Target, a cupin domain-containing protein from Microbacteriaceae: MKTVITAETADGRSIVAREERPIELVASGFPQFGNVPLDASDGPIPLPNDGTRHRNPSFFPPAGGYRFFLLRIDPQNNEPTEPPSVDQWAEAEAMFPGLFSGYGDDGLERTDTVDFGYVVEGSATLVLGDGSETRLEAGDAFVQNGTRHRWYNPGDAPATLVIVITGQPRG

Starting nanobody, numbered sequentially along the chain: EVQLVESGGGLVQAGGSLGLSCSASGLTGSFYITGWYRQAPGKQREFVARITVFGRTKYADTVKGRFTISRDNAKNTVYLQMNSLKPEDTAVYYCSSLWGIGFRYWGQGTLVTVSS

The predicted pose of the binder on its target:
Amino acid sequence: MKTVITAETADGRSIVAREERPIELVASGFPQFGNVPLDASDGPIPLPNDGTRHRNPSFFPPAGGYRFFLLRIDPQNNEPTEPPSVDQWAEAEAMFPGLFSGYGDDGLERTDTVDFGYVVEGSATLVLGDGSETRLEAGDAFVQNGTRHRWYNPGDAPATLVIVITGQPRG
Amino acid sequence: EVQLVESGGGLVQAGGSLGLSCSASGLTGSFYITGWYRQAPGKQREFVARITVFGRTKYADTVKGRFTISRDNAKNTVYLQMNSLKPEDTAVYYCSSLWGIGFRYWGQGTLVTVSS
């Protein structure tokens, strides 16, 4: 799976600047992320004509910002029986600073974002803070309005989601 | 199978100190959150303290300033140092660990009795 990134040259031509492949976390038991997005929320368009991937200071966007990524959710039966090492946790945090910042003591996540997503492949279950479960299949979309949630996959094949998250102030 | 093992419980006089420890048998990795909960007779289990794999701590208001949670990565062990103990701290103390996707593990509990 590839991500095509366009840009405009100094003389005004539209180009394909880059093609990128998904980034996978090394540690098992994490969500798998691909194509960690450019943070263009505070910069002018067109983007630089070299398609340079910006280093984000944090995984989650500030208010008015956005991120675009792929999320792979492996089947629950393939979950490792060994938690990540301290070094593997540190590597994931360094690669995606703040990735775990919304993660609560109850195992649910809440972030100051609105998340727009689409299931590309497989199926996944969305669990909310009230304990409700909603199964999503390929072709289904969702809008996560900053609620406490987690994802899991009770099936036997990976699920792949495309997600845009947008930073929002919490009231 | 993952098992959390608590140790260090016992009887202590009010104003005294006691140290608890929690380790995960057979594991070399670390949970994202490990913490302590307690249950007094006739009451619901309540949060005491927790520490993340990155060392960030959180305490219940009733124990702030008296209890200290810490971890030793080399021993894969989490400690709860309890100082200035009060009779109200009498409870069974449970270790609990949380792995990312909602798996929560509990220890068997260790009794702490604070005599007046």

All structures and binding outcomes here were predicted computationally, and none was measured in an experiment.

## Round 1: G29A and F54R

These swaps came out behind the starting design in the prediction. The binder's Gly29 (CDR1) had hydrogen-bonded through its backbone to target Glu82, and its Phe54 (CDR2) had rested against target Trp89 and Glu93. Arginine might suit a glutamate, but it removed a ring beside the tryptophan. The variant could not be placed reliably, leaving its contacts unknown.

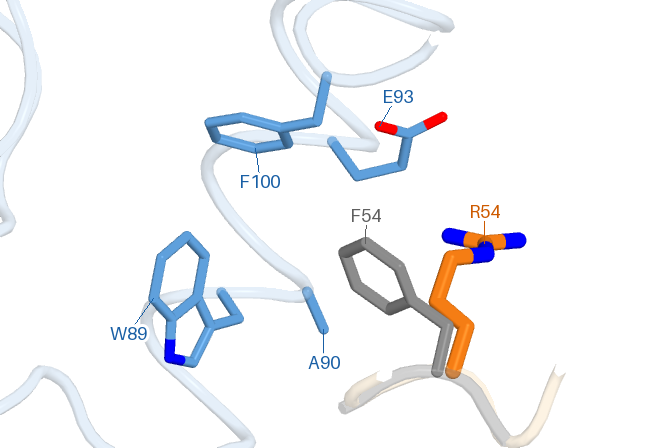
F54R laid onto the earlier pose, with the old side chain gray, the new one orange, and target residues including Trp89 and Glu93 blue. Each close-up shows one of several predicted models, with close polar atoms joined by dashes; a bond that most other predictions lack is treated as absent in the text.

## Round 2: G29Y, S30N and Y32R

This CDR1 trio was predicted to bind far worse, and its position was uncertain. The binder's Ser30 had made backbone hydrogen bonds to target Pro84 and Trp89, while its Tyr32 had contacted target Trp89, Phe100 and Tyr103. A charge among those rings was plausibly costly, though either other swap could have contributed.

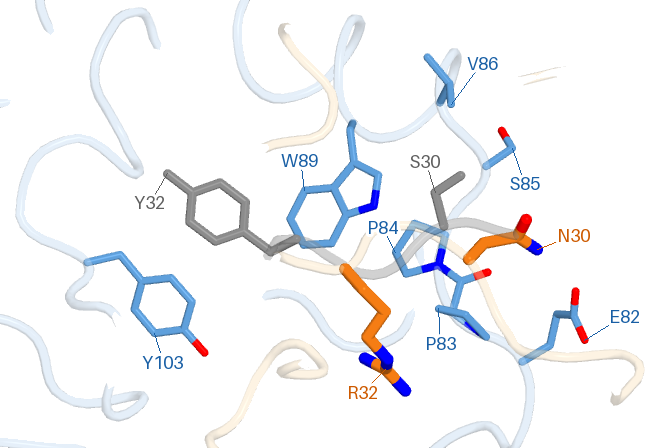
Y32R and S30N laid onto the earlier pose near target Pro84, Trp89 and Tyr103.

## Round 3: F54A and G102S

The predicted effect was negative, and no reliable arrangement emerged. Alanine removed the binder ring that had met target Trp89 and Glu93. Gly102 in CDR3 had only grazed target Tyr103, Gly107 and Arg150, making the missing ring the more obvious suspect.

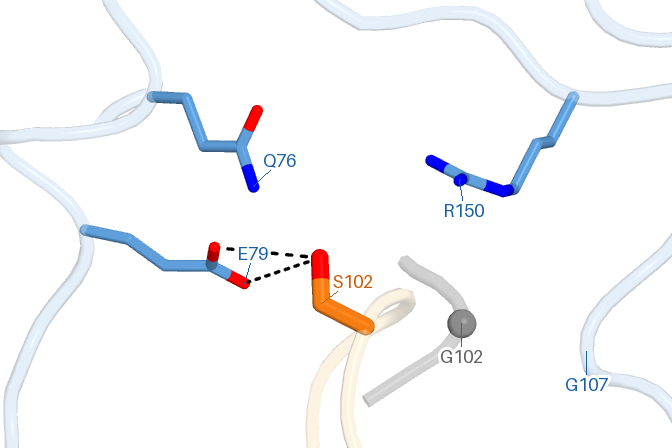
G102S near target Gln76, Glu79, Gly107 and Arg150.

## Round 4: G29R and I33K

Together these were expected to reduce affinity. The binder's Gly29 had bonded to target Glu82, and its Ile33 (CDR1) had touched target Asp105. Both swaps put positive charge near an acid, yet the complex remained unresolved, so charge matching alone seemed insufficient.

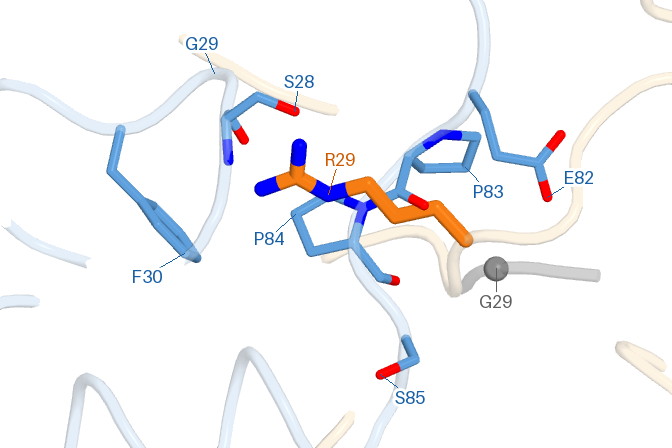
G29R laid onto the earlier pose beside target Glu82, Pro83 and Pro84.

## Round 5: F54W and L98A

This pair fell far behind in the prediction. Tryptophan enlarged the binder ring facing target Trp89, while alanine shortened Leu98 (CDR3), which had lain against target Asp105, Asp106 and Gly107. Crowding or a cavity could have been responsible, but no dependable structure distinguished them.

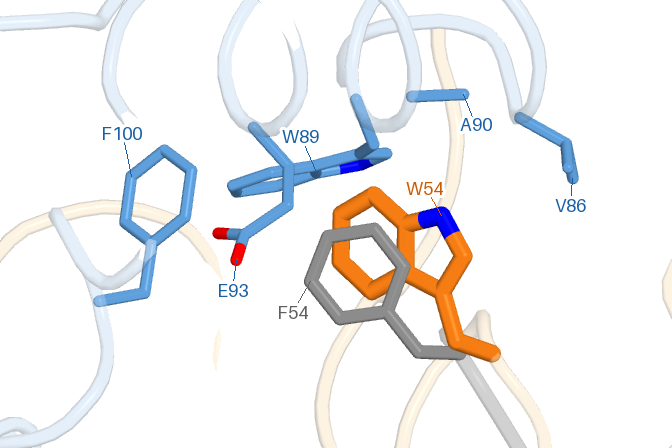
F54W laid onto the earlier pose near target Trp89, Ala90 and Glu93.

## Round 6: G26F and G100P

The variant was predicted to bind better and became the incumbent, the best design so far. In the binder's CDR3, Pro100 kept glycine's backbone hydrogen bond to target Tyr103 and added contacts with target Phe30 and Trp89. The binder's Ile101 also reached target Phe33. Proline offers a nonpolar ring and restricts the backbone, which may have suited this aromatic surface. Phe26 (CDR1), like the glycine before it, only brushed target Glu82, although its contribution was not isolated.

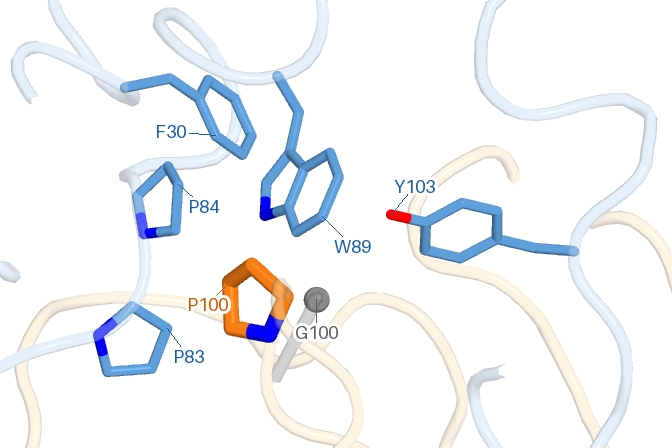
G100P among target Phe30, Trp89 and Tyr103.

## Round 7: T28A, V53P and R104D

These swaps were predicted to impair binding severely, with no clear placement. Alanine removed the hydroxyl of the binder's Thr28 (CDR1), which had hydrogen-bonded to target Glu82. Proline constrained CDR2 where Val53 had met target Val86 and Trp89. In CDR3, Arg104 had bonded to the backbone of target Asp105, and an aspartate there risked repulsion.

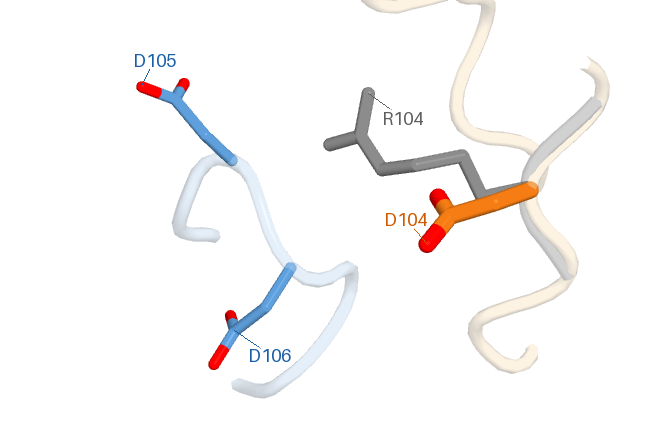
R104D laid onto the earlier pose beside target Asp105 and Asp106.

## Round 8: I33L and V53H

The predicted effect was strongly negative. The binder's Ile33 had only skimmed target Gly104 and Asp105, whereas its Val53 had sat against target Val86 and Trp89. A larger, more polar histidine may have fitted that hydrophobic patch poorly, but the variant's geometry was too uncertain to tell.

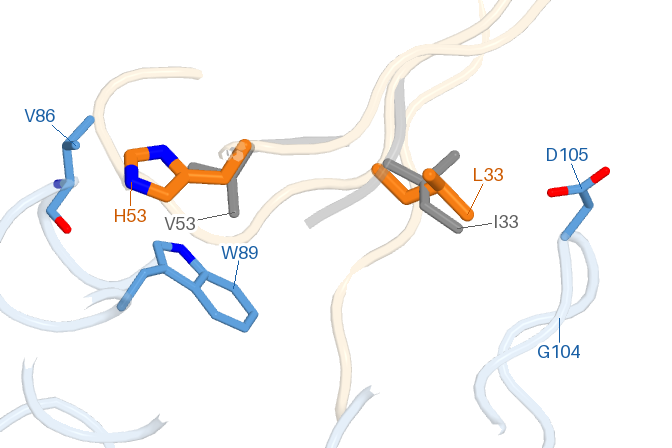
V53H and I33L laid onto the earlier pose near target Val86, Trp89, Gly104 and Asp105.

## Round 9: I33R, R56S and R104V

This set came out ahead in the prediction and was carried forward. Unlike isoleucine, the binder's Arg33 formed a salt bridge with target Asp105 and hydrogen bonds to the backbone of target Tyr103 and Gly104. Its branched, charged tip can serve several acceptors at once, perhaps more readily than the lysine of round 4. The binder's Val104 traded arginine's hydrogen bond for contact with target Asp106, while position 56 (CDR2) had no persistent contact before or after.

Elsewhere, the binder's framework Tyr37 gained a hydrogen bond to target Asp105, and its Lys58 lost a salt bridge to the same residue. The gain belonged to the three swaps collectively.

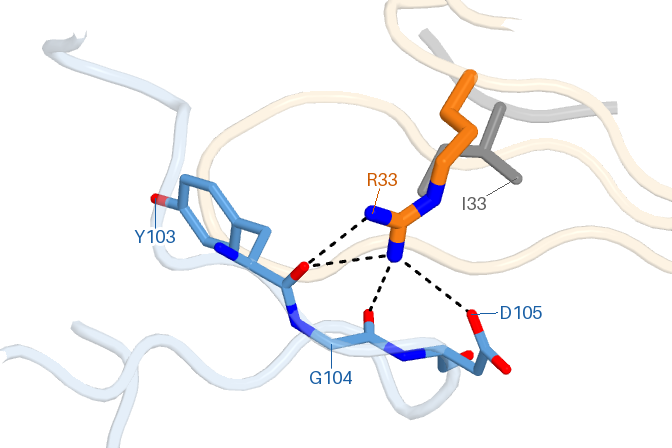
I33R beside target Tyr103, Gly104 and Asp105.

## Round 10: G29P and G102P

A large drop in affinity was expected against the new incumbent, and the binder had no well-defined position. Its Gly29 had lightly touched target residues Glu82 to Ser85, and its Gly102 target Asp106, Gly107 and Arg150. Those slight contacts explained little, but proline may have blocked a backbone shape needed in either loop.

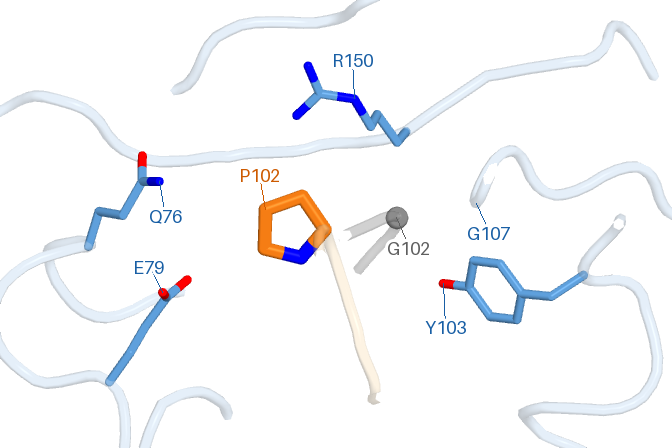
G102P near target Gln76, Gly107 and Arg150.

## Round 11: T28R, S30D and G102N

The design was predicted to bind much worse despite some new contacts. The binder's Asp30 kept serine's backbone bonds and added a hydrogen bond to the backbone of target Val86, while its Asn102 bonded to target Gln76. However, Arg28 lost threonine's hydrogen bonds to target Glu82, and the binder's Arg33 lost its salt bridge to target Asp105. These losses apparently outweighed the additions.

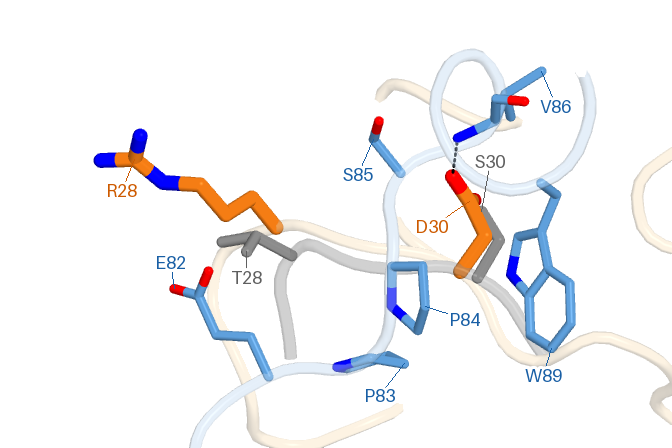
S30D and T28R along target Glu82, Pro84, Val86 and Trp89.

## Round 12: G102M and F103W

These CDR3 swaps were expected to enhance affinity, and both entered the incumbent. The binder's Met102 lay against target Pro80, a contact glycine had lacked, and its Trp99 gained contact with target Trp89. Methionine's flexible, nonpolar chain plausibly suited the proline ring better than the residues tried there earlier. Trp103 only grazed target Glu79 and Pro80, whereas phenylalanine had rested on Glu79, so its own contacts showed no evident benefit.

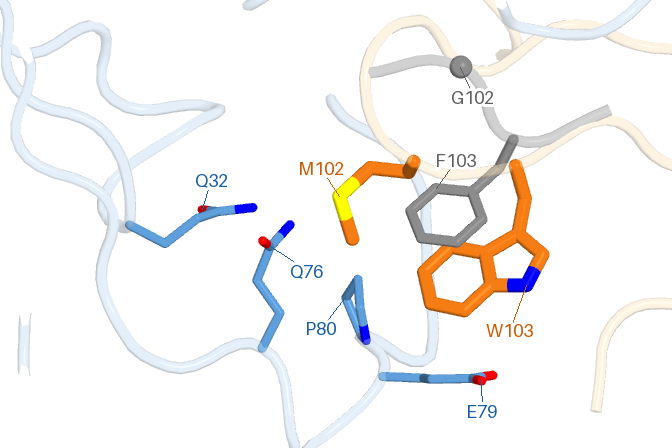
G102M and F103W near target Glu79 and Pro80, with the old binder laid onto the new pose.

## Round 13: V53M and W103T

The pair came out far behind in the prediction. The binder's Met53 still met target Val86 and Trp89, while its Thr103 lost tryptophan's light contact with the target. Its Gly29 also lost the backbone bond to target Glu82, and its Val104 slipped away from target Asp105. A shift in the fit was possible, but the modest local changes did not explain so large a decline.

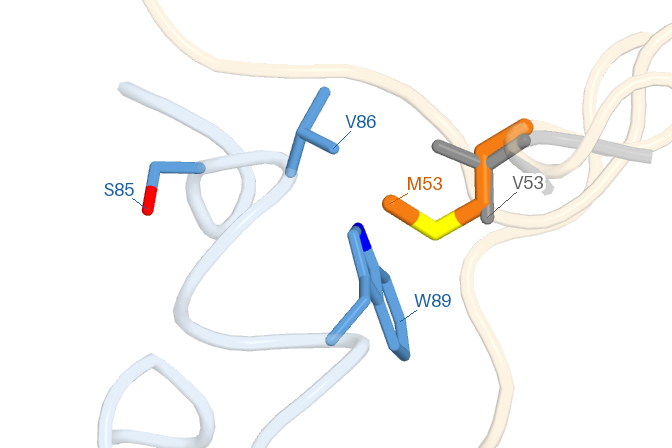
V53M near target Ser85, Val86 and Trp89.

## Round 14: I101L, M102G and V104E

These CDR3 swaps were predicted to impair binding greatly, and gave no trustworthy complex. Leucine reshaped the binder side chain that had contacted target Phe30, Phe33 and Tyr103, and glycine removed the one on target Pro80. Glutamate brought negative charge toward target Asp105 and Asp106, echoing the possible repulsion in round 7.

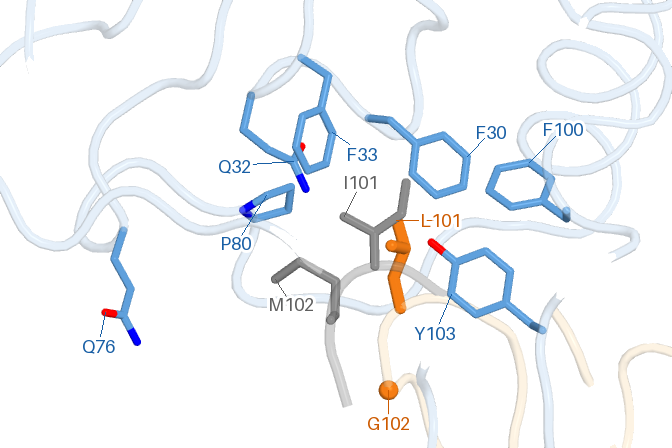
I101L and M102G near target Phe30, Phe33, Pro80 and Tyr103.

## Round 15: G29R and S30R

The predicted effect was sharply negative, with the binder's placement undetermined. Its Gly29 and Ser30 had held target Glu82, Pro84 and Trp89 through backbone hydrogen bonds. Two long arginines may have prevented that close approach.

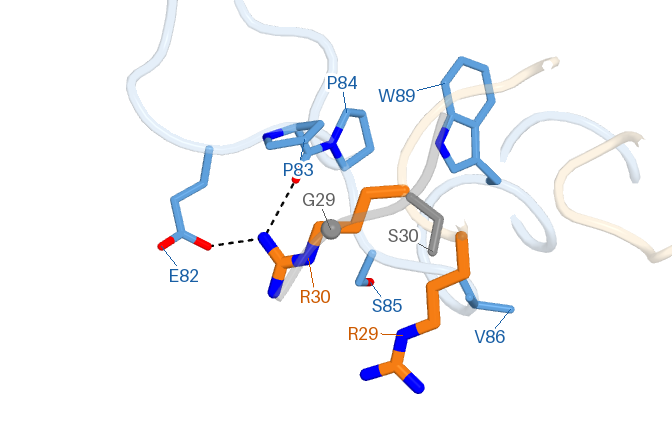
S30R and G29R laid onto the earlier pose along target Glu82, Pro84 and Trp89.

## What the predictions favored

The best design came from round 12 and carried G26F, I33R, R56S, G100P, R104V, G102M and F103W. It was predicted to bind far better than the start, with moderate confidence in its interface.

Final sequence: EVQLVESGGGLVQAGGSLGLSCSASFLTGSFYRTGWYRQAPGKQREFVARITVFGSTKYADTVKGRFTISRDNAKNTVYLQMNSLKPEDTAVYYCSSLWPIMWVYWGQGTLVTVSS

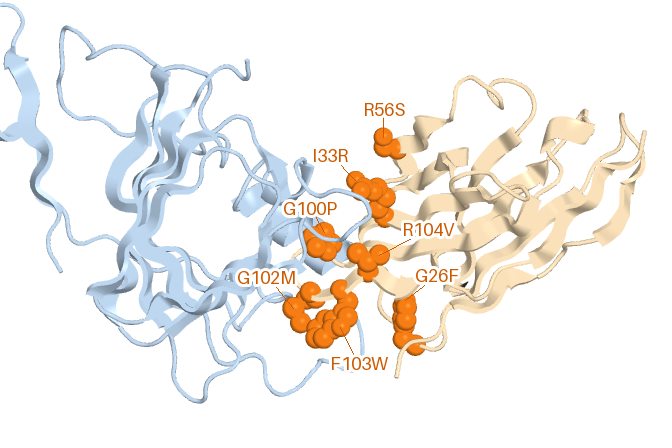
The final complex, with the target pale blue, the binder pale orange and the changed side chains as orange spheres.

The predictions favored retaining the binder's small Thr28, Gly29 and Ser30 for hydrogen bonding to target Glu82, Pro84 and Trp89. Around target Trp89 and the neighboring hydrophobic surface, they favored aromatic or nonpolar binder residues: Tyr32, Val53, Phe54, Trp99, Pro100 and Ile101, with Met102 on target Pro80. At target Asp105, they favored the binder's Arg33 and Tyr37 as polar partners, with uncharged Val104 alongside.

Every round changed several residues, so individual preferences remained inferences. With that limit, the predictions favored avoiding larger side chains at binder positions 28 to 30, replacements for Val53 or Phe54, and acids at position 104, which faced the target's paired aspartates.